# Mutating a minibinder against a bacterial four-helix bundle protein

The target is a four-helix bundle protein from bacteria.

Target sequence: MTLPNTPEAKVIRNQITKSGTSVEANYREGNRARSKADFKNKIKICESEASETQYWLEVIVEANWLSREKVKPEHGECSELRAIFTSIGKKF

Starting binder sequence: QSALEDLIDYVLEGNDRIANASASSSERIKADALAIDVLLSFENGDDREGRREVRRAIRAYRRMLRRARRSGDRELAADVRRAIRILRRLLR

Predicted complex (target, then binder):
């Protein structure tokens, strides 16, 4: 995803990278969980980070840096991930 | 060995697939998380929900398979075909 090279856009790009990489890191740790409670906690973190990524995508659209159409695929992926992680969490 | 046991084995191999994948992390995580959702539904005796989730998981893996074929990633394509075959058996 390409954003302008302004200080404001840089901050948002860093936040999206942080929350996106945190989803992956916590999911991997969840797969190596030492207990069911540990796995459940890692999945809750994954859900929260996907929600944060989705929020920043909405900010990008409100700032008019990218069109809603360009952001929609990633925003939809975040929604799907949130739903899946919620479903997993409810089954524990 | 039953289809559910094969799915358990596939999921337990998850870290190796992530480490070796050329696919995007979120696409792989989404598909593998859906497979975990399937396992939990069948473990809980909710066969209807499990079958619904199997269909969703197959769609996610098919998307990965199409991308793997376009990029010539034979290892990813073979891995994903294996997941799809296991999941189809759960619908029978």
């Amino acid at each position: 995803m390409t954003l302008p090279n302004t200080p404001e856009a840089k901050v948002i790009r860093n936040q999206i990278t942080k929350s996106g990489t945190s989803v992956e890191a916590n999911y991997r740790e969840g797969n190596r969980a030492r207990s069911k409670a540990d796995f459940k906690n890692k999945i809750k973190i994954c859900e929260s980070e996907a929600s944060e990524t989705q929020y920043w995508l909405e900010v990008i659209v409100e700032a008019n840096w990218l069109s809603r159409e360009k952001v929609k695929p990633e925003h939809g992926e975040c929604s799907e991930l949130r739903a899946i992680f919620t479903s997993i969490g409810k089954k524990f | 060995q039953s289809a559910l046991e094969d799915l358990i084995d596939y999921v337990l191999e998850g870290n190796d697939r992530i480490a070796n994948a050329s696919a995007s992390s979120s696409e792989r995580i989404k598909a593998d998380a859906l497979a975990i959702d399937v396992l939990l539904s069948f473990e809980n005796g909710d066969d209807r929900e499990g079958r619904r989730e199997v269909r969703r998981a197959i769609r996610a893996y098919r998307r990965m398979l199409r991308r793997a074929r376009r990029s010539g990633d034979r290892e990813l394509a073979a891995d994903v075909r294996r997941a799809i075959r296991i999941l189809r058996r759960l619908l029978r």

All structures and binding effects here are computed rather than measured, and they may be mistaken.

## Round 1: Ile29→Leu

Is Ile29→Leu, in the binder's second helix, an upgrade? No, it is a predicted downgrade from the starting design, which remains the template, the best design so far and the one being mutated.

Ile29 rests against the target's Glu24 and Tyr27. With leucine, the binder has no reliable modelled position on the target, so there are no new contacts to compare. The two side chains are equally large and similarly hydrophobic, but isoleucine branches closer to the backbone, which suggests that shape matters here.

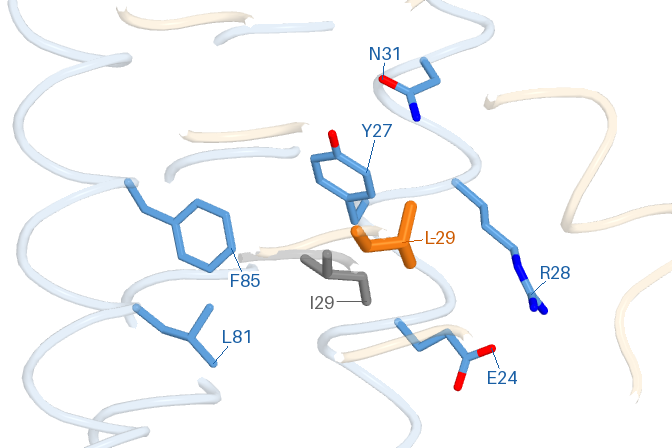
Ile29→Leu laid onto the earlier design's pose near the target's Glu24, Tyr27 and Phe85, with the old side chain gray, the new one orange and target residues blue. Throughout, dashed lines are the polar contacts of just the one model drawn; the text follows the consensus of the predictions, so the two can differ.

## Round 2: Ile8→Ala and Asn44→Ile

Should we expect Ile8→Ala with Asn44→Ile to leave binding intact, or change it? Change it, for the better, according to the prediction. Both mutations enter the template.

Position 8, in the first helix, has no lasting contact with the target either way. In the second helix, Asn44 only grazes the target's Lys91, whereas isoleucine packs against it, and the binder's Asp37 now also leans on the target's Ser87. Lysine's long hydrocarbon stem can suit a nonpolar neighbor, but the gain cannot be assigned to either mutation alone.

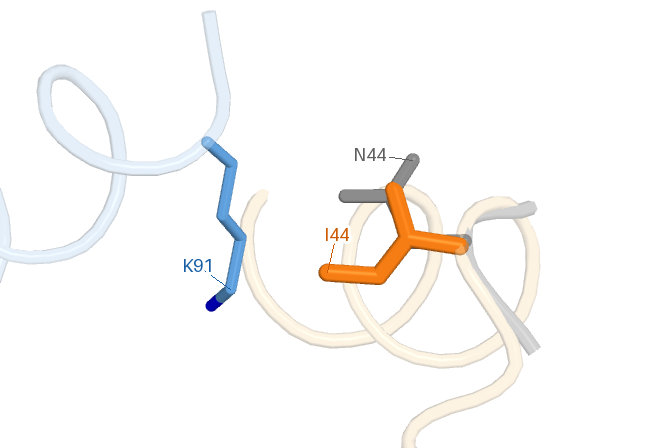
Asn44→Ile beside the target's Lys91.

## Round 3: Ile44→Glu

Is Ile44→Glu harmful or helpful? Very harmful, the prediction says, and the template keeps its isoleucine.

Glutamate might seem a natural partner for the target's positive Lys91, which Ile44 packs against. Yet no salt bridge can be claimed, because the variant finds no dependable placement. The contacts leave the size of this loss unexplained.

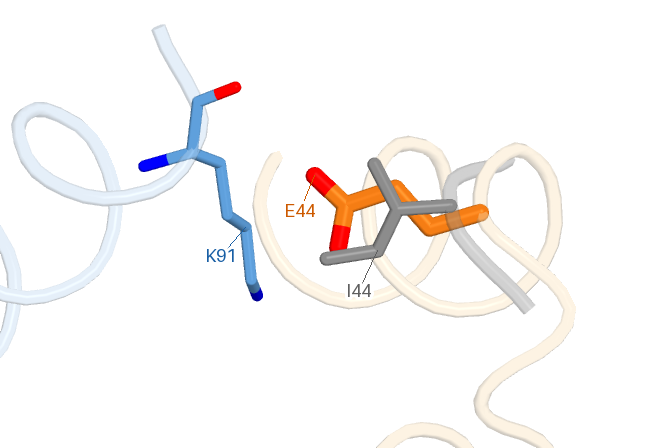
Ile44→Glu near the target's Lys91.

## Round 4: Ile18→Glu and Ala19→Gln

What's the verdict on Ile18→Glu with Ala19→Gln? Unfavorable, with weaker predicted binding, so neither is kept.

In the first helix, Ile18 lies against the target's Tyr27, and Ala19 brushes its Arg28. Neither replacement holds a steady contact, and the binder's Asn15 loses its hydrogen bond to the target's Asn31. Trading a hydrophobic side chain for a charged one beside an aromatic ring is a plausible cause, though the glutamine may share the blame.

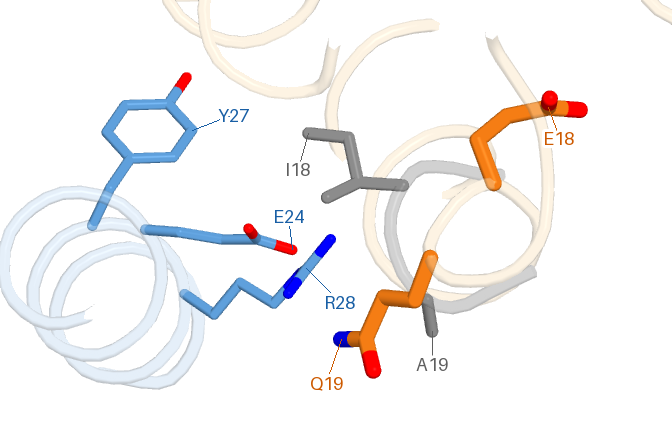
Ile18→Glu and Ala19→Gln near the target's Glu24, Tyr27 and Arg28.

## Round 5: Asp32→Ser

Is Asp32→Ser an upgrade? Yes, a predicted upgrade, and it joins the template.

Asp32, in the second helix, hardly reaches the target's Tyr27. Serine both packs against that tyrosine and hydrogen-bonds to it, probably because a small, neutral hydroxyl is easier to tuck in than a carboxylate that prefers water.

Other contacts shift too. The binder's Ala21 and Ser24 gain backbone hydrogen bonds with the target's Arg28 and Glu24, respectively. Meanwhile the binder's Ile36 leaves Tyr27, and its Ser41 and Glu53 lose their polar links to the target's Lys91.

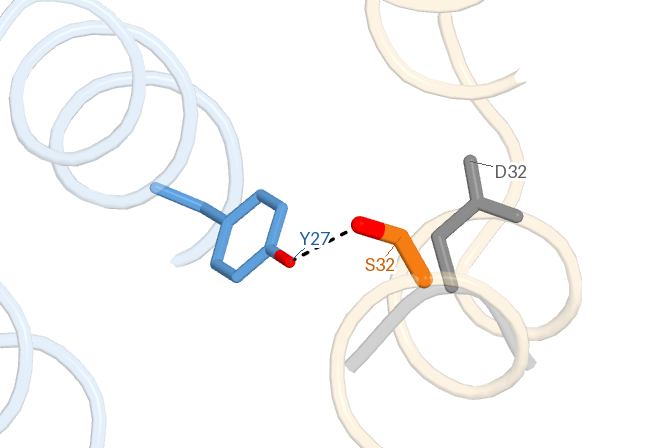
Asp32→Ser beside the target's Tyr27.

## Round 6: Glu27→Asn

Should we expect Glu27→Asn to preserve binding, or change it? Change it, for the worse, in the model. The template is unaltered.

The binder's Glu27, in the second helix, sits close to the target's Glu77, so removing its charge ought to relieve repulsion. But asparagine scarcely meets Glu77, and the backbone hydrogen bond between the binder's Ser24 and the target's Glu24 disappears. Asparagine is also less inclined to form a helix, which may outweigh any electrostatic relief.

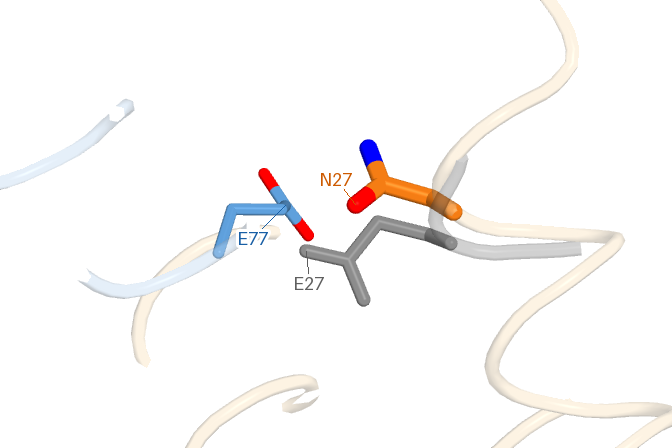
Glu27→Asn near the target's Glu77.

## Round 7: Leu34→Met

Is Leu34→Met harmful or helpful? Neither, apparently: predicted binding is about the same, and leucine stays.

Both side chains reach from the second helix to the target's Ile84, so flexible methionine seems an adequate hydrophobic substitute. The binder's Ile29 gains contact with the target's Phe85, while its Ala21 and Ser24 lose their links to the target's Arg28 and Glu24. These changes may roughly cancel.

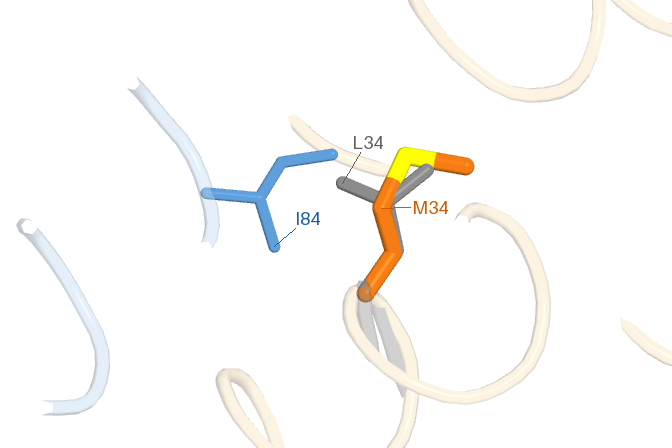
Leu34→Met beside the target's Ile84.

## Round 8: Ile44→Asp

What's the verdict on Ile44→Asp? Neutral. Predicted binding is essentially unchanged, and the mutation is not adopted.

Aspartate gives up isoleucine's packing on the target's Lys91 and makes no steady contact of its own. The binder's Lys30 also stops packing against the target's Glu80. Ile44's contact therefore looks dispensable, and negative charge alone cannot readily explain round 3, although that round used an earlier template.

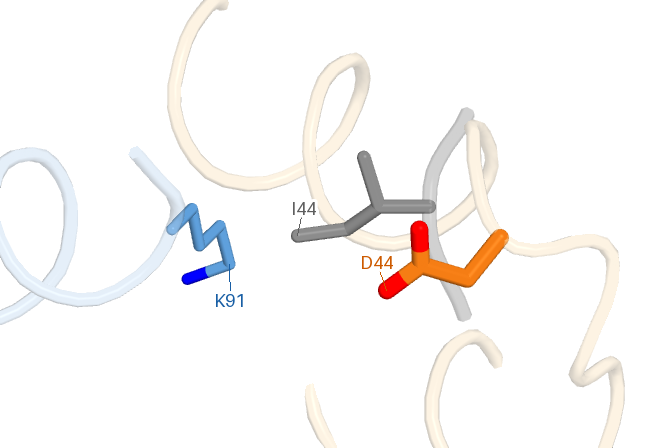
Ile44→Asp near the target's Lys91.

## Round 9: Lys30→Glu

Is Lys30→Glu an upgrade? No, it is a severe predicted downgrade, and the template retains lysine.

From the second helix, Lys30 forms salt bridges with the target's Glu77 and Glu80 and packs against Glu80 and Ile84. With glutamate, the model cannot settle on a bound arrangement. The likely reason is that reversing the charge turns attraction to this acidic patch into repulsion.

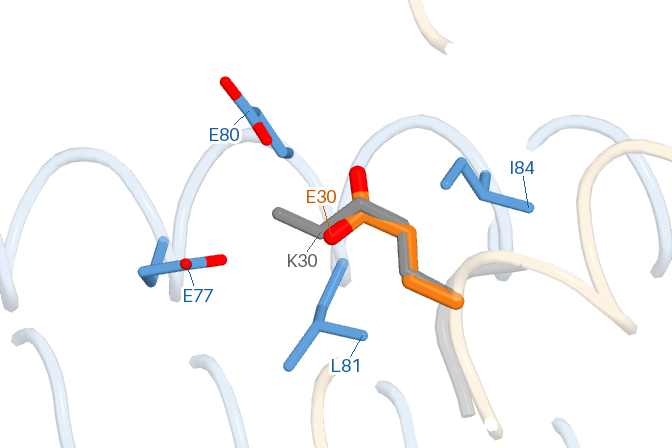
Lys30→Glu laid onto the earlier design's pose near the target's Glu77, Glu80, Leu81 and Ile84.

## Round 10: Asp37→Thr

Should we expect Asp37→Thr to leave binding intact, or change it? Change it, and much for the worse, by prediction. Aspartate stays.

Asp37, midway along the second helix, hydrogen-bonds to the target's Ser87, packs against Ser87 and Ile88, and forms a salt bridge with Lys91. The threonine variant has no trustworthy docked position. Threonine can hydrogen-bond, but it lacks the charge and branches near the backbone, so it probably cannot reproduce this combination.

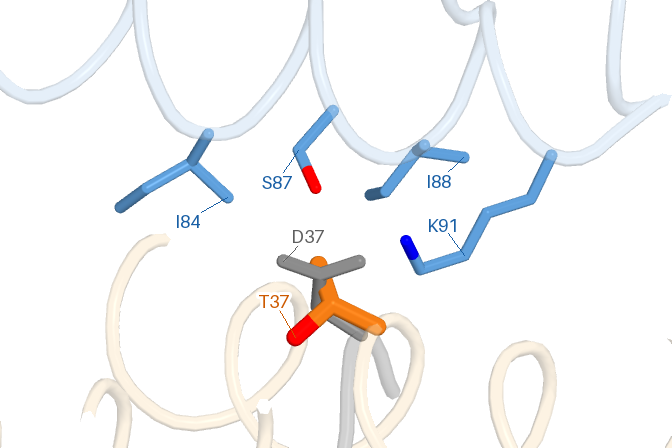
Asp37→Thr near the target's Ile84, Ser87, Ile88 and Lys91.

## Round 11: Leu34→Phe

Is Leu34→Phe harmful or helpful? Helpful, the prediction indicates, and phenylalanine goes into the template.

Like leucine and methionine, it packs on the target's Ile84, but its broad, rigid ring may seat the helix better. The binder's Ala33 now meets Ile84 as well, and its Ile29 reaches the target's Phe85.

There are apparent costs. The binder's Lys30 loses its salt bridge to the target's Glu77 and its contact with Ile84. The binder's Ser24 stops packing on the target's Glu24, and its Glu27 approaches the like-charged Glu80.

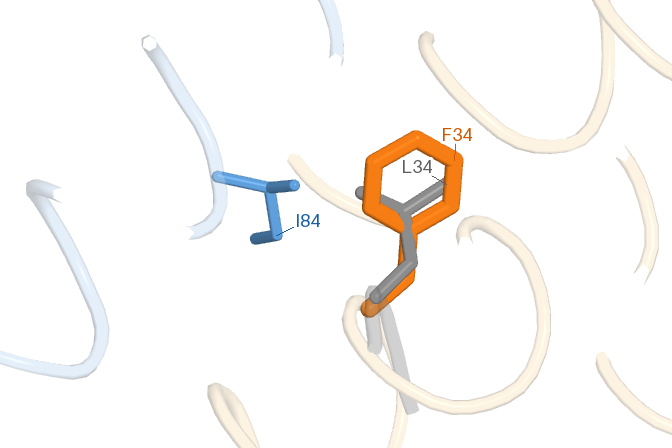
Leu34→Phe beside the target's Ile84.

## Round 12: Ser32→Leu and Leu40→Gln

What's the verdict on Ser32→Leu with Leu40→Gln? Strongly unfavorable, with much weaker predicted binding. Both are discarded.

In the template, Ser32 hydrogen-bonds to the target's Tyr27, and Leu40, two turns along the helix, packs against the target's Lys91 and Phe92. The variant yields no credible bound structure. Leucine at 32 adds bulk and removes a hydroxyl, while glutamine at 40 puts a polar group at a hydrophobic contact. Either or both could be responsible.

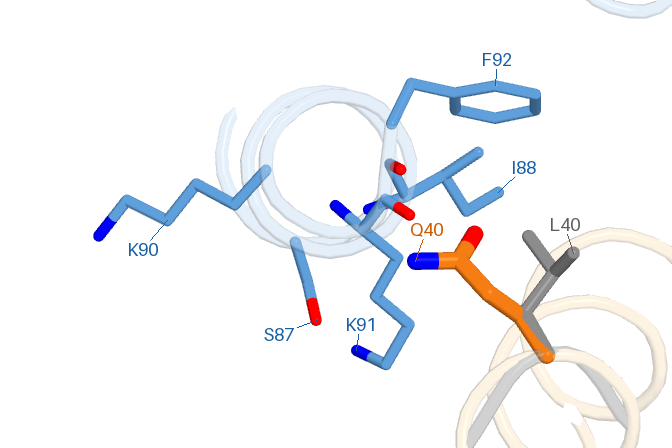
Leu40→Gln laid onto the earlier design's pose near the target's Ile88, Lys91 and Phe92.

## Round 13: Ile44→Gln

Is Ile44→Gln an upgrade? No, it is predicted to be more of a sidegrade, so the template stands.

Glutamine replaces packing against the target's Lys91 with a hydrogen bond to that residue's backbone. Near the end of the target's chain, a polar contact and a nonpolar one seem to be worth about the same.

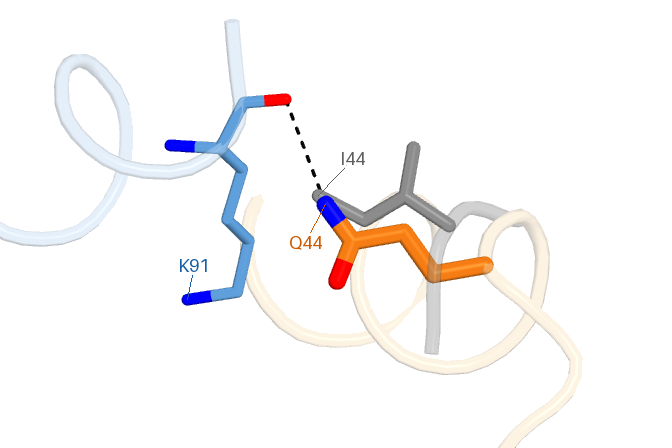
Ile44→Gln beside the target's Lys91.

## Round 14: Ile36→Trp

Should we expect Ile36→Trp to leave binding as it is, or change it? Change it, for the better, in the model. Tryptophan is carried forward.

Ile36, in the second helix, packs against the target's Phe39. Tryptophan keeps that contact and adds a hydrogen bond to the target's Asn31. Its large ring system offers both a nonpolar face and an NH donor, which seems to suit this pair of neighbors.

The first helix gains too: the binder's Asn15 packs on the target's Arg28 and hydrogen-bonds to its backbone, and the binder's Ile18 reaches the target's Glu24.

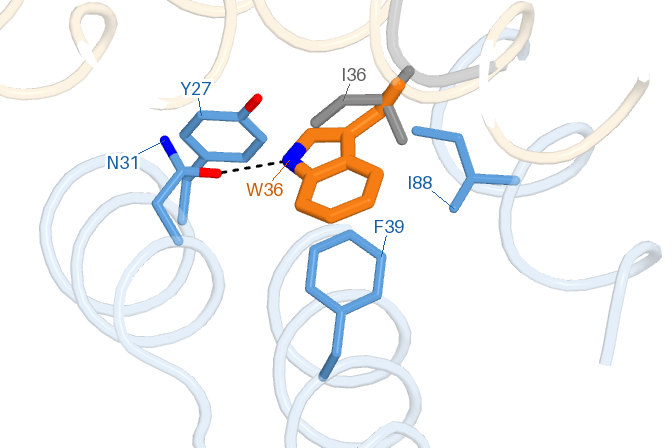
Ile36→Trp among the target's Tyr27, Asn31, Phe39 and Ile88.

## Round 15: Ile44→Asn and Leu76→Phe

Is Ile44→Asn with Leu76→Phe harmful or helpful? Helpful, going by the prediction, and the template takes both.

Position 44 returns to its original asparagine, which now hydrogen-bonds to the backbone of the target's Lys91 where isoleucine packed against the residue. Position 76, in the fourth helix, has no steady target contact before or after. Glutamine made the same kind of bond without a predicted gain, so Phe76 may help indirectly through the binder's fold, but this round cannot separate the two.

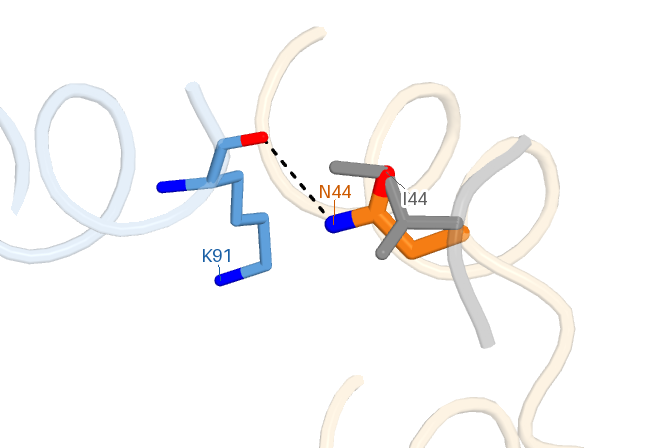
Ile44→Asn beside the target's Lys91.

## Round 16: Asn15→Leu and Ser32→Asn

What's the verdict on Asn15→Leu with Ser32→Asn? Very unfavorable: predicted binding falls sharply, and neither is retained.

Asn15 hydrogen-bonds to the target's Asn31 and to the backbone of its Arg28. Leucine packs on the target's Tyr27 and Asn31 but cannot make those side-chain bonds. Asn32 still packs and hydrogen-bonds with Tyr27, though Ser32's backbone hydrogen bond to it is gone.

Nearby, the binder's Ile18 stops packing on the target's Glu24 and Arg28, and its Ser25 loses a hydrogen bond to Glu24. New backbone bonds from the binder's Ile18 and Ser24 apparently do not compensate. The pair seems to disturb a closely fitted polar network.

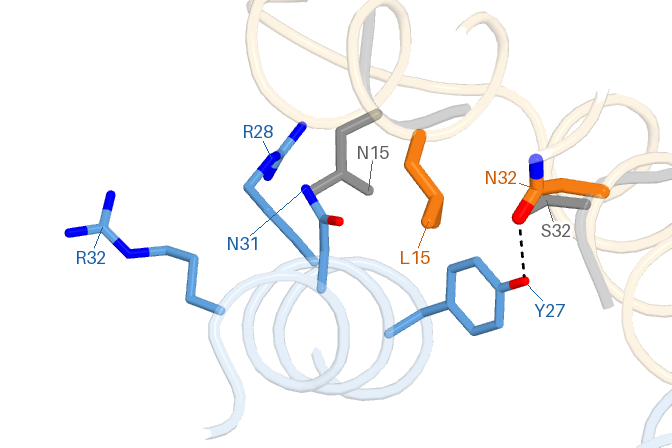
Asn15→Leu and Ser32→Asn near the target's Tyr27, Arg28, Asn31 and Arg32.

## Round 17: Ser41→Asn and Glu43→Arg

Is Ser41→Asn with Glu43→Arg an upgrade? No, the prediction is a steep downgrade, and the template stays.

Both lie late in the second helix. Asn41 packs on the target's Lys91 as serine does, but Arg43 loses glutamate's salt bridge to the target's Lys36 and finds no steady partner. The binder also loses hydrogen bonds from Asn44 to Lys91, from Arg56 to the target's Ser87, and between Ser32 and the target's Tyr27 through the backbone. The charge reversal is the likelier culprit, though it is not tested alone.

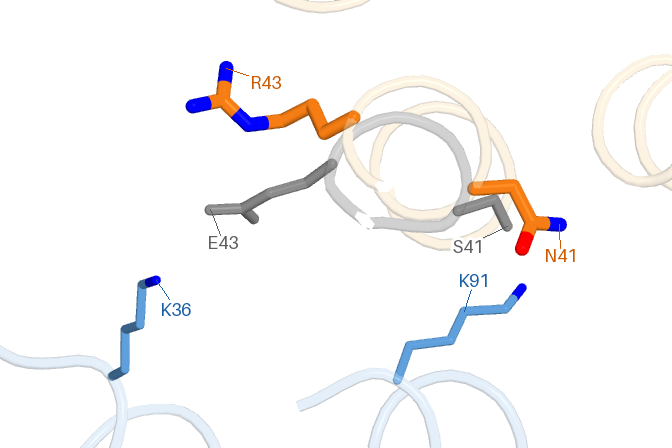
Ser41→Asn and Glu43→Arg near the target's Lys36 and Lys91.

## Round 18: Ser26→Asp and Ser32→Arg

Should we expect Ser26→Asp with Ser32→Arg to leave binding intact, or change it? Change it, with a large predicted loss. The template keeps both serines.

Ser26, early in the second helix, packs and hydrogen-bonds with the target's Glu77, as Ser32 does with the target's Tyr27. The variant has no convincing modelled placement. Aspartate could repel Glu77, and arginine could be too bulky beside Tyr27, but their effects cannot be told apart.

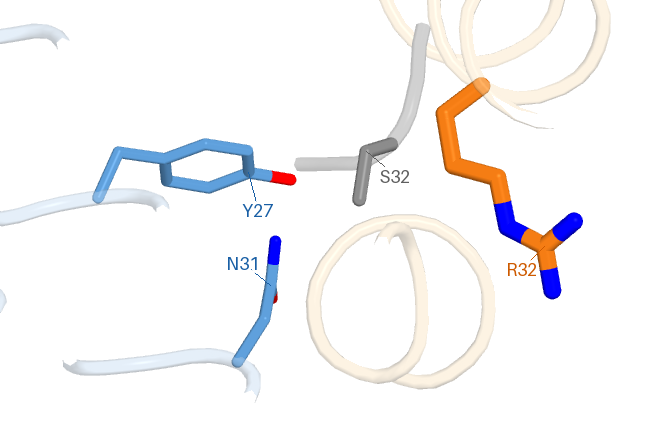
Ser32→Arg near the target's Tyr27 and Asn31.

## Round 19: Lys30→Arg and Ser41→Gly

Is Lys30→Arg with Ser41→Gly harmful or helpful? Markedly harmful in the prediction, so both are dropped.

Arg30 keeps lysine's salt bridge to the target's Glu80, packs on it and hydrogen-bonds to the backbone of Glu77, but no longer packs on Leu81. Gly41 makes only glancing contact with the target's Lys91, though the binder's Glu53 regains its salt bridge there. The binder's Ser26 stops packing on Glu77, and Ser32 loses its backbone bond with the target's Tyr27.

This mixed exchange does not clearly explain so large a loss. Glycine may loosen the helix, or arginine may fit less well despite its charge.

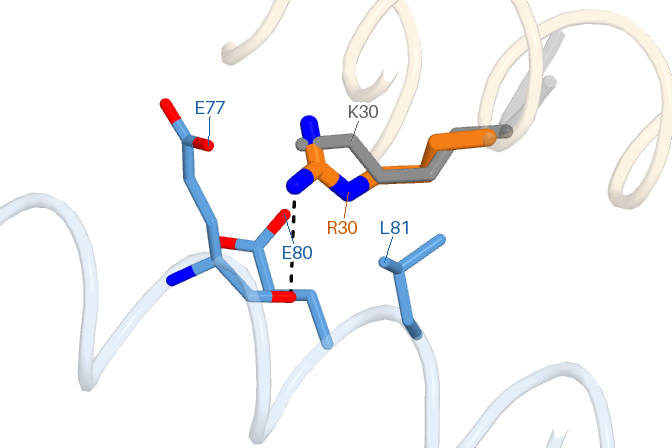
Lys30→Arg near the target's Glu77, Glu80 and Leu81.

## The resulting design

The best design overall comes from round 15. It carries Ile8→Ala, Asp32→Ser, Leu34→Phe, Ile36→Trp and Leu76→Phe, with position 44 back at asparagine. It is predicted to bind far better than the starting design, and its interface is modelled with confidence.

Final binder sequence: QSALEDLADYVLEGNDRIANASASSSERIKASAFAWDVLLSFENGDDREGRREVRRAIRAYRRMLRRARRSGDREFAADVRRAIRILRRLLR

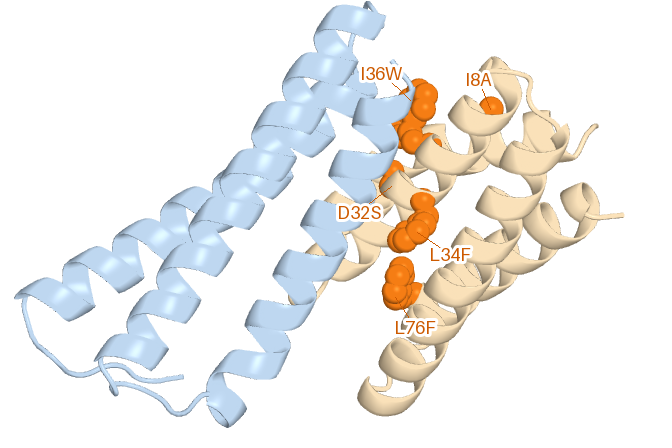
The whole final complex, with the target pale blue, the binder pale orange and side chains that differ from the start as orange spheres.

## What this target wants from a binder

The binder's second helix carries most of the interface, and the predictions favor well-shaped hydrophobic side chains along it. These are isoleucine at 29 against the target's Tyr27 and Phe85, phenylalanine at 34 against Ile84, and tryptophan at 36 against Phe39 and Asn31. The binder's Leu40 and, in the first helix, Ile18 also look worth keeping, although each was changed only as part of a pair.

Among polar contacts, the predictions favor a small serine at 32 beside the target's Tyr27, lysine at 30 facing Glu80, and aspartate at 37 meeting Ser87 and Lys91. Paired mutations give more tentative support to the binder's Asn15, Ser26, Ser41 and Glu43. Position 44 is more tolerant, accepting isoleucine, asparagine, glutamine or aspartate, although glutamate fares badly.

The predictions argue against reversing or removing salt-bridge charges, and probably against enlarging position 32 or putting glycine in the contact helix. They also caution against assuming that a similar side chain will fit, as at 29, or that removing a like charge must help, as at the binder's Glu27.